The starting design, a 78-residue minibinder, lay against a DUF4304 domain-containing protein from Leptospira. Its first helix crossed the target's strands, pairing charged side chains around a small hydrophobic patch, while its third helix reached toward the target's helices.

Target: MNLENYTKKIGKKVIQEIKSDSFFKLKCFQKFVYLIDELGFDSVKAINHGKESELSFFKTKENTNIDVRITYEMGTLPDCMIFLENKSPIKIEADKVEYPIHNKINNIILKNFASSKDYIHEIGKTWENNFSEISEELDLCVKKQADKVKLILSELHKN

Starting design: MSERFTNRKDFIMMERRLEKMLEIAEERNPNPSEDFKERTEELIERLDELEEDDRAAVEEAVEEYDELKEEYLEEIRK

Backbone model:
């Protein structure tokens, strides 16, 4: 992935935020970058909400306001929604295949933390080190969400 | 000052996460806490009516949301 090719379009600060979160934001950007390359999305927002990580893609050109937002917090599955101007948002449903990732997260918590409260306080500090073994499953989950978004946006483009 | 969850889109994402937590907790734990379930459902309803500029109410909702996330992890432990 040549992430620096996007600096001009989405800004150096956003690129740095994506690189700093290789576990979620980088994977998410890699799967959703077609929004920029193929579908004319023109800005990206990368945020941490305490223990939640967020990546949002915006298409704000004239007569179009679409926000594809993806969030993740350890202990849950990635959430993905499409926000449309003057319409109800579209929920991207999770697949049942994502249940094994949930079991792996619970096993990591049991092995590495005395309580779930310890886990929640430490998750931001040890994310990549403690949860690398679920990286493939997370990657697959994000890819499935990105594929569903692409199909939905293609259908919206018809008429 | 914390600017977490400042708009309607944020509230909608919170609702969705709370809904998924209920779904997973029920699948993992045949007898989930009624208190956890009731409080989570109440917060979902509260978020639907919450005004973005009522900062005190938003802060209360975020505090309860954070507490329920911790309780969710306890609900799914074996």
């Amino acid at each position: 992935m040549n992430l620096e090719n996007y600096t001009k379009k989405i800004g150096k600060k956003v690129i740095q935020e994506i690189k700093s979160d290789s576990f979620f934001k980088l994977k998410c950007f890699q799967k959703f970058v077609y929004l920029i390359d193929e579908l004319g999305f023109d800005s990206v927002k990368a945020i941490n909400h305490g223990k939640e990580s967020e990546l949002s893609f915006f298409k704000t050109k004239e007569n179009t306001n679409i926000d594809v937002r993806i969030t993740y917090e350890m202990g849950t599955l990635p959430d993905c929604m499409i926000f449309l101007e003057n319409k109800s948002p579209i929920k991207i449903e999770a697949d049942k295949v994502e249940y094994p990732i949930h079991n792996k997260i619970n096993n990591i918590i049991l092995k590495n933390f005395a309580s779930s409260k310890d886990y929640i306080h430490e998750i931001g500090k040890t994310w990549e080190n403690n949860f690398s073994e679920i990286s493939e499953e997370l990657d697959l989950c994000v890819k499935k969400q990105a594929d569903k978004v692409k199909l939905i946006l293609s259908e919206l483009h018809k008429n | 000052m914390s600017e977490r969850f400042t708009n309607r889109k944020d509230f909608i994402m919170m609702e969705r996460r709370l809904e998924k937590m209920l779904e997973i907790a029920e699948e993992r734990n045949p007898n989930p806490s009624e208190d956890f379930k009731e409080r989570t459902e109440e917060l979902i309803e509260r978020l639907d009516e919450l005004e973005e500029d009522d900062r005190a109410a938003v802060e209360e909702a975020v505090e309860e949301y954070d507490e329920l996330k911790e309780e969710y992890l306890e609900e799914i432990r074996k």

All structures and effects described here were predicted by a model, and none was tested by experiment.

## Round 1: Y72F

Binder Tyr72, in helix 3, grazed target Gly75, Thr76 and His102. Y72F ranked worse and was dropped. The variant could not be placed reliably, so a role for the lost hydroxyl remained an inference.

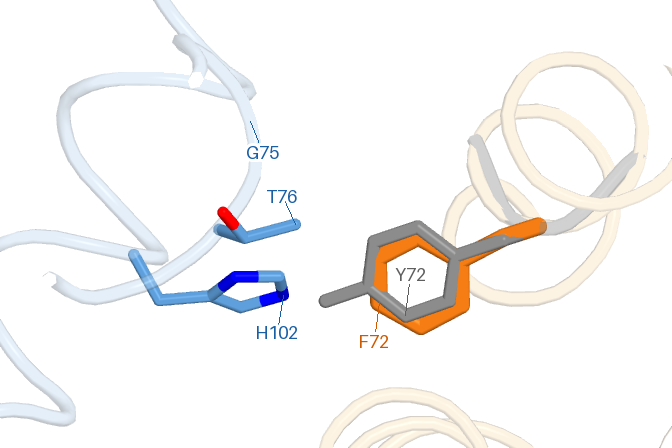
Y72F laid onto the earlier pose near target Gly75, Thr76 and His102, with the old side chain gray, the new orange and the target's residues blue. Only one of the repeated predictions is pictured each time, with dashes for its possible hydrogen bonds; the text follows the consensus of the predictions, so the two can differ.

## Round 2: E27K+D53S

Binder Glu27 rested on target Tyr99, while binder Asp53 made no lasting contact from its loop. Together the mutations were predicted to weaken binding greatly. No dependable pose emerged; the shift toward positive charge may have been unfavorable.

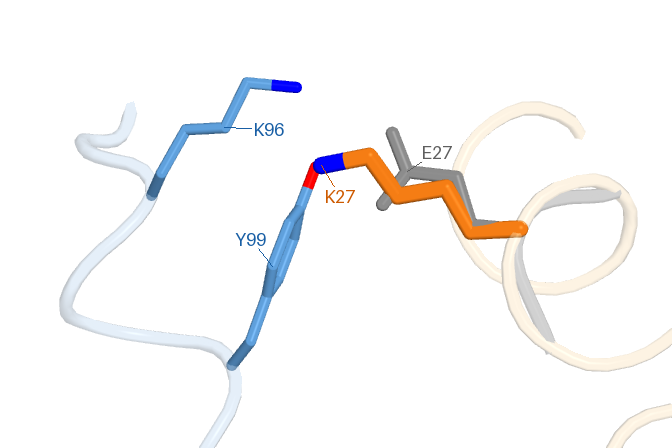
E27K laid onto the earlier pose, beside target Lys96 and Tyr99.

## Round 3: R16E

From helix 1, binder Arg16 formed a salt bridge with target Asp79, lay against Met81 and Lys91, and hydrogen-bonded to the Ile92 backbone. R16E was far inferior by the score. Its pose was uncertain, but repulsion from target Asp79 was a plausible cause.

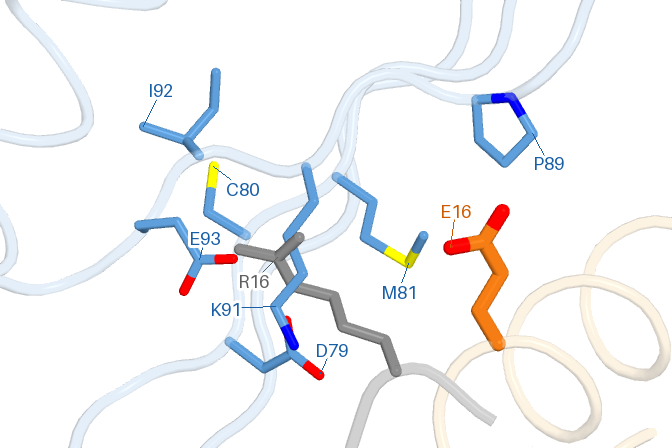
R16E among target Asp79, Met81, Lys91 and Glu93.

## Round 4: K9G+R16Q

Binder Arg16 changed again, along with Lys9, which paired with target Asp67 and leaned on Arg69 and Phe83. By the model, the variant was much less likely to bind. It had no reliable placement. Two salt bridges were presumably lost, and glycine may also have loosened the helix.

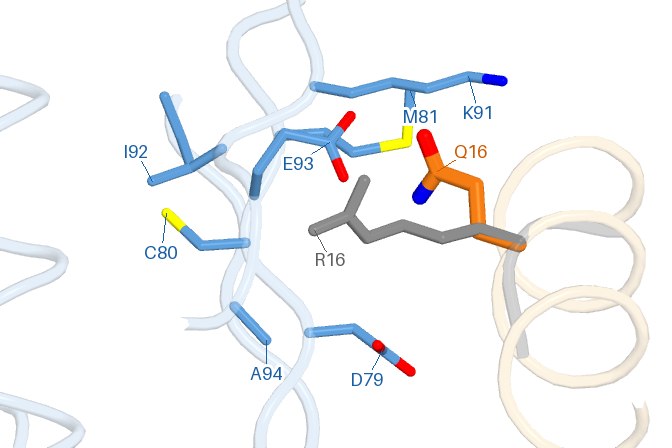
R16Q laid onto the earlier pose near target Asp79, Met81 and Lys91.

## Round 5: F5M+L73V

Binder Phe5 touched target His49, and binder Leu73 met target Ser116 and Tyr119. The pair of mutations was expected to hurt. Both new residues kept those partners, but binder Arg17 lost its hydrogen bond to target Thr76 and binder Glu19 its salt bridge to target Lys91, suggesting a subtly poorer fit.

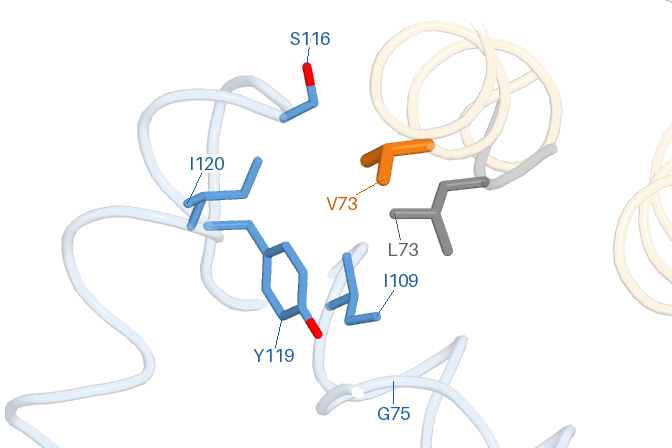
L73V beside target Ser116, Tyr119 and Ile120.

## Round 6: M21K+E70F

Binder Met21 had no regular partner, and binder Glu70 lay against target Ile120. The double mutant ranked better and became the running best.

The new Lys21 formed a salt bridge with target Glu73, while Phe70 found no stable contact. Binder Arg16 gained a bridge to target Glu93 but lost its bond to Ile92. A lysine facing an acidic site offered the simplest explanation, although neither mutation was tried alone.

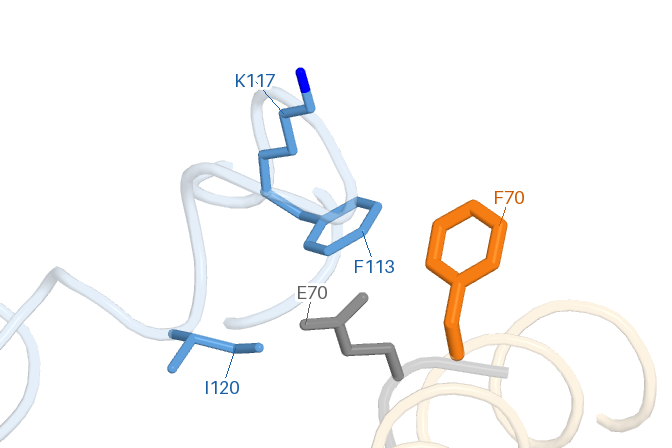
E70F near target Phe113, Lys117 and Ile120.

## Round 7: R4Q+Y72V

Binder Arg4 touched target His49 and paired with Glu52; binder Tyr72 now brushed target Asn106. Replacing both was predicted to weaken binding. Neither new residue engaged the target, the pose shifted, and polar links to target Thr71 and Glu73 disappeared. One or both old residues may have steadied the binder.

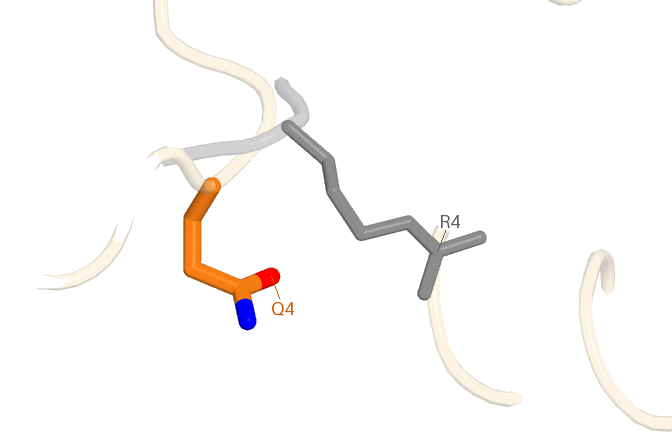
R4Q, with the old binder laid onto the new pose and no target residue close enough to draw.

## Round 8: E23D+F70M

Neither Glu23 nor Phe70 of the binder had a consistent partner. The variant ranked about level with the running best and was not kept. Its Asp23 skimmed target Tyr99 and its Met70 reached target Lys117, contacts apparently worth little.

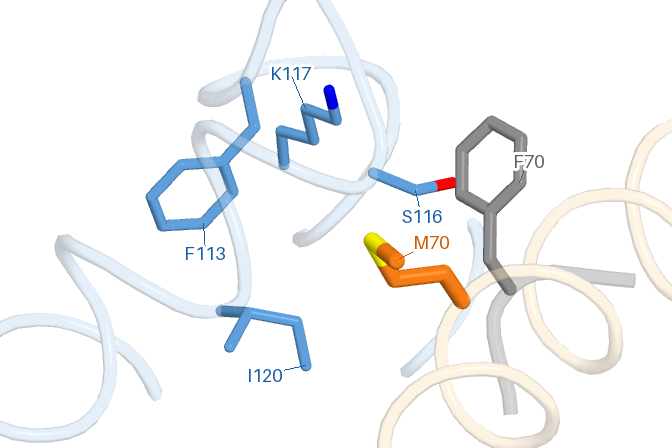
F70M near target Phe113, Ser116 and Lys117.

## Round 9: K9L+R77L

Leucines replaced binder Lys9, the partner of target Asp67, and binder Arg77, which rested on target Leu110. The result ranked far worse, with no trustworthy pose. Both variants lacking Lys9 had fared badly, hinting that its salt bridge mattered, but each carried a second mutation.

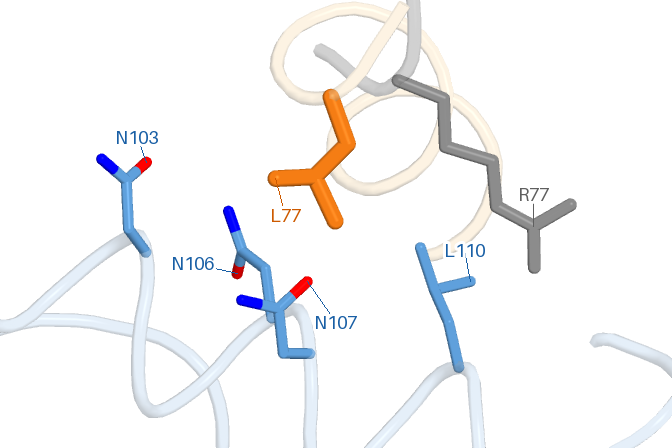
R77L beside target Asn106, Asn107 and Leu110.

## Round 10: R16M+K20S

Binder Arg16 and Lys20 formed salt bridges with target Glu93 and Asp79, respectively. By the score, the doubly neutralized design was inferior. Its Met16 fitted against target Asp79, Met81 and Lys91, but its Ser20 lost touch, and the bridge to target Lys91 broke. The acidic patch probably favored at least one positive partner.

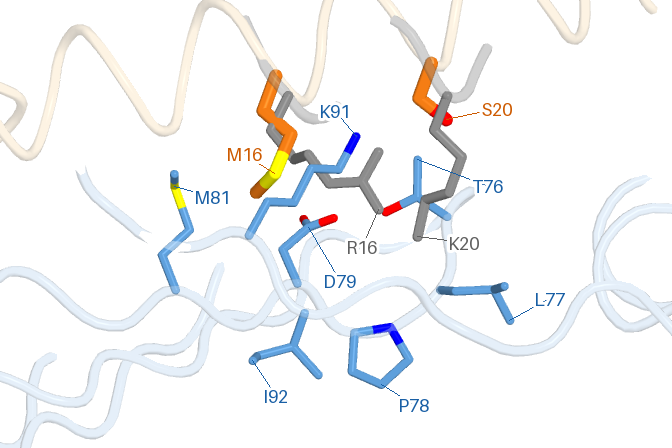
R16M+K20S near target Asp79, Met81 and Lys91.

## Round 11: E23Q

Binder Glu23 made no sustained contact with the target. E23Q left predicted binding essentially unchanged and was not carried forward. The glutamine was equally unengaged, suggesting that charge mattered little here.

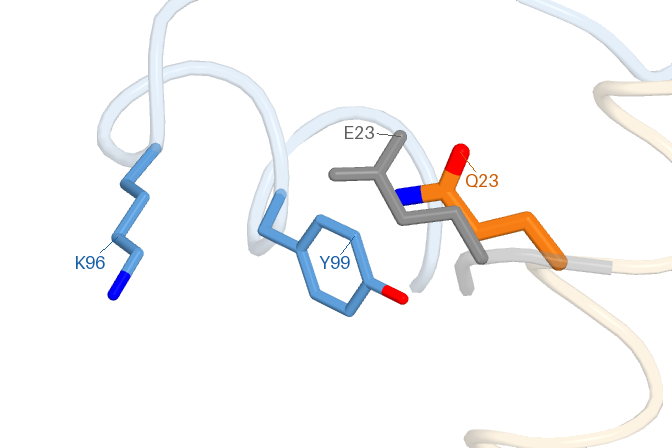
E23Q near target Lys96 and Tyr99.

## Round 12: R4K+R16I

Two binder arginines changed: Arg4, paired with target Glu52, and Arg16, paired with target Glu93. These mutations were expected to hurt badly, and the pose was unresolved. Lysine's shorter reach or the awkward fit of branched isoleucine in a helix could have contributed.

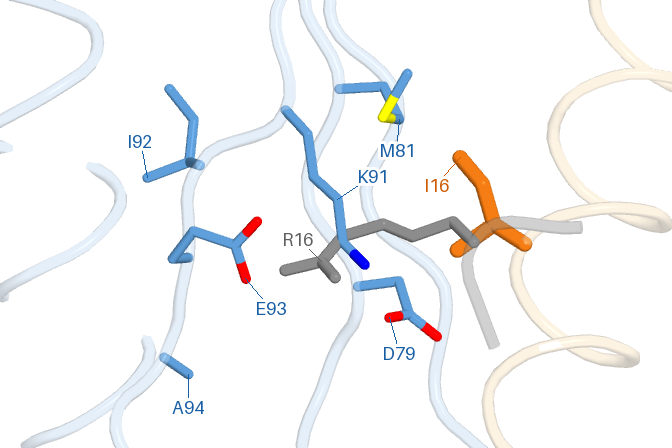
R16I among target Asp79, Met81, Lys91 and Glu93.

## Round 13: R16H

Binder Arg16, which lay on target Met81 and Lys91 while bridging to Glu93, was now replaced alone. The ranking scarcely moved, and the running best stayed. Histidine nestled against target Asp79, Met81 and Lys91, implying that a suitable shape could stand in for a full positive charge.

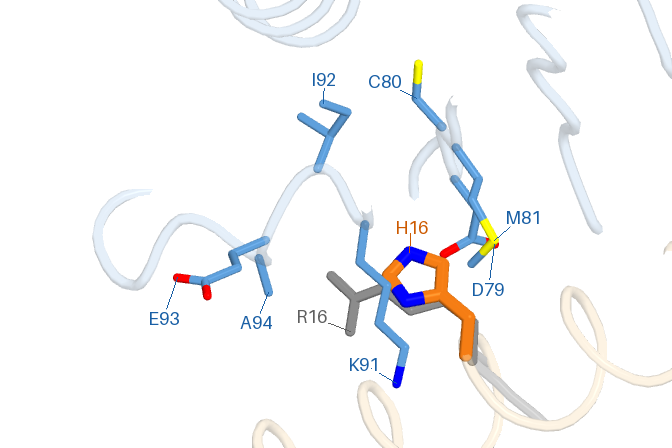
R16H beside target Asp79, Met81 and Lys91.

## Round 14: R16H+K69Y

R16H returned with a mutation of binder Lys69, which had a salt bridge to target Glu73. The combination was predicted to strengthen binding, and both mutations were kept.

In a shifted pose, binder Tyr69 lay against target Lys51 and Glu73 and hydrogen-bonded to the Met74 backbone. Binder His16 hydrogen-bonded to target Asp79, while binder Lys20 switched to target Glu93. Since R16H alone had been neutral, the tyrosine probably supplied the gain, offering both a broad ring and a polar tip.

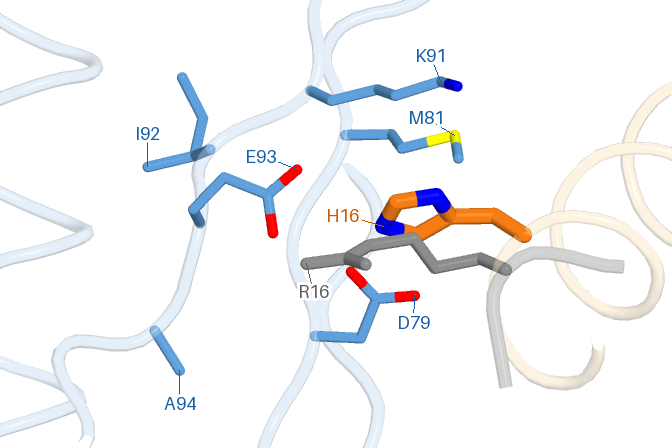
R16H with target Asp79, Met81, Lys91 and Glu93.

## Round 15: Y65W+Y69I

Binder Tyr65 lightly touched target Lys51, Glu52 and Glu73, one turn from Tyr69 and its bond to target Met74. Exchanging both tyrosines made binding far less likely, by the model. The replacements made only glancing contacts near target His49, and the binder moved. Losing the backbone bond, which an isoleucine side chain cannot make, was probably part of the cost.

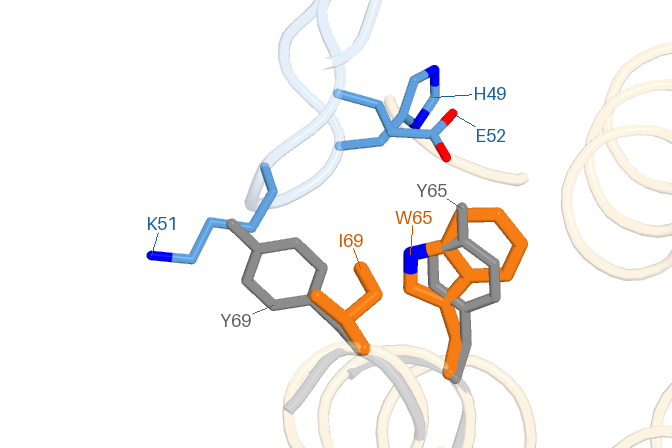
Y65W+Y69I near target His49, Lys51 and Glu52, with the old binder laid onto the new pose.

## Round 16: R28T

Binder Arg28 lay along target Ile101 and hydrogen-bonded to Asn103. R28T ranked worse than the running best. Threonine only just reached target Asn103, the pose shifted, and binder Ile24 left target Ile101. The position seemed to need a long side chain with a polar end.

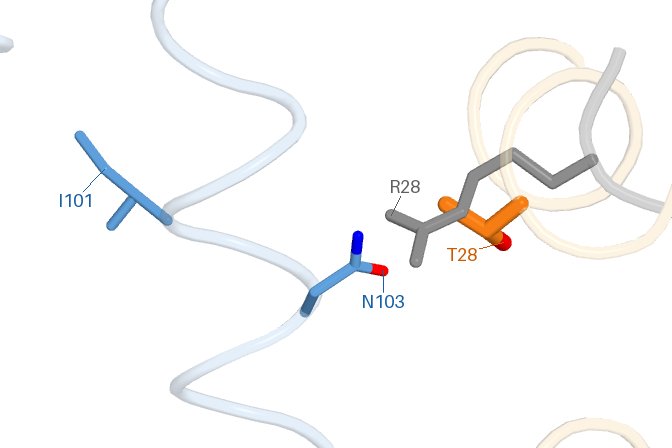
R28T beside target Ile101 and Asn103.

## Round 17: S2D

Binder Ser2, in the opening loop, had no fixed partner. S2D proved superior by the score and joined the running best. The aspartate merely grazed target His49, but neighboring binder Glu3 settled onto target Ile47. The benefit may therefore have been indirect, through the seating of the loop.

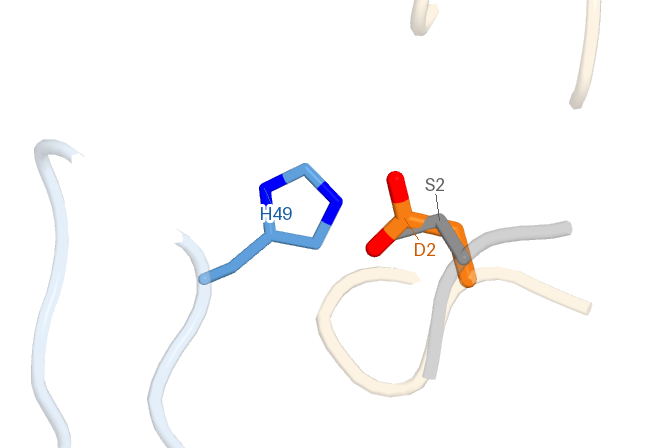
S2D beside target His49.

## Round 18: K21Q+E27K

Binder Lys21 paired with target Glu73, and binder Glu27 now paired with target Lys96. Changing both was predicted to weaken binding sharply. Both bridges vanished and the pose shifted, leaving the new Lys27 against target Tyr99. As in round 2, repulsion from target Lys96 was plausible, though E27K was never isolated.

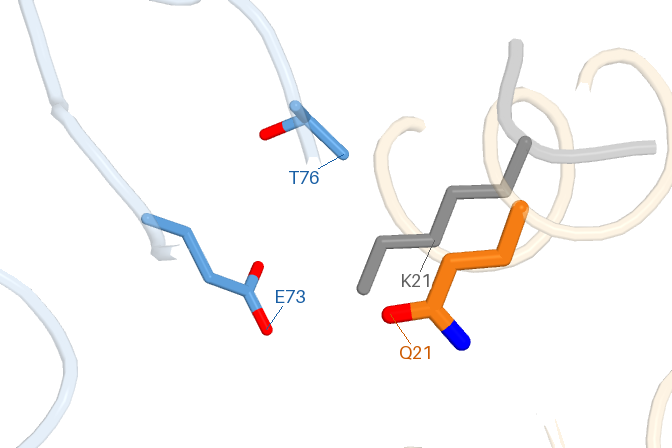
K21Q near target Glu73 and Thr76.

## Round 19: I76A

Binder Ile76 had only faint contact with target Ile101, Asn103 and Asn106. I76A ranked far worse. Alanine did not engage the target, and the binder's distant opening loop lost contacts with target Ile47 and Glu52. The local contacts did not explain so large an effect; isoleucine may have supported the binder's own fold.

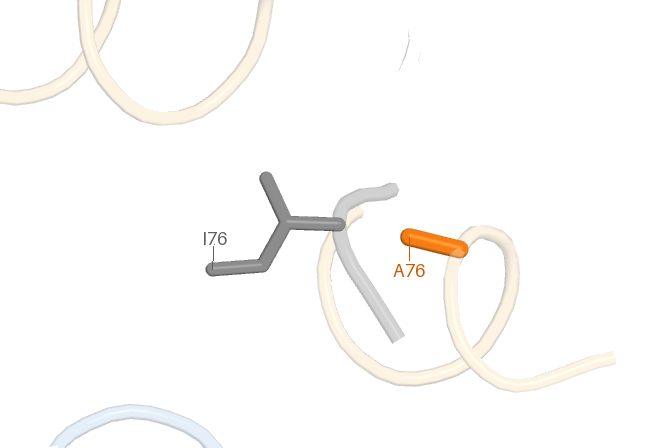
I76A, with the old binder laid onto the new pose and no target residue near enough to show.

## The resulting design

The overall best came from round 17 and carried S2D+R16H+M21K+K69Y+E70F. It ranked far better than the start, and its interface was predicted with confidence.

Final design: MDERFTNRKDFIMMEHRLEKKLEIAEERNPNPSEDFKERTEELIERLDELEEDDRAAVEEAVEEYDELYFEYLEEIRK

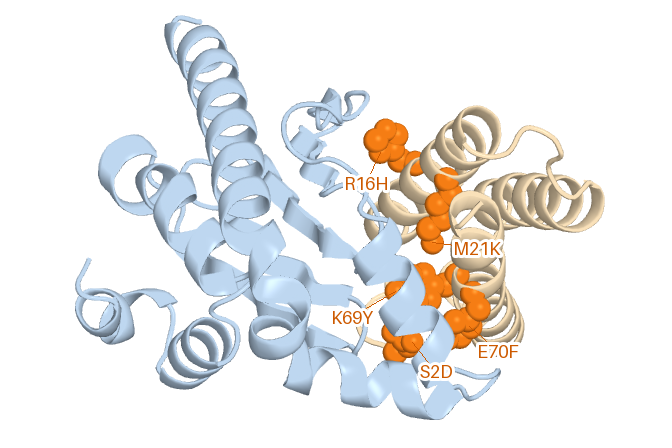
The final complex, with the target pale blue, the binder pale orange and side chains differing from the start as orange spheres.

## What the predictions favored

The favored interface centered on binder Ile12 and Met13, hydrophobic residues covering target Met81 and Phe83, although neither was varied. Complementary charges ran along the same helix: binder Lys9, Arg17, Lys20 and Lys21 met target Asp67, Glu52, Glu93 and Glu73, respectively, and binder Asp10 and Glu27 met target Arg69 and Lys96.

Elsewhere on the binder, the predictions favored histidine or arginine at 16, a long hydrogen-bond donor at 28, tyrosine at 69 reaching the target's backbone, and Asp2 in the loop bearing Arg4. Binder Phe70 and Leu73 covered a helical patch around target Leu110 and Phe113, while binder position 23 tolerated conservative change.

The model disfavored an acid at binder position 16, a short side chain at 28, and trimming Tyr72 or Ile76 despite their sparse contacts. Paired mutations argued, less decisively, against removing binder Arg4 or Lys9 and against reversing the charge at 27.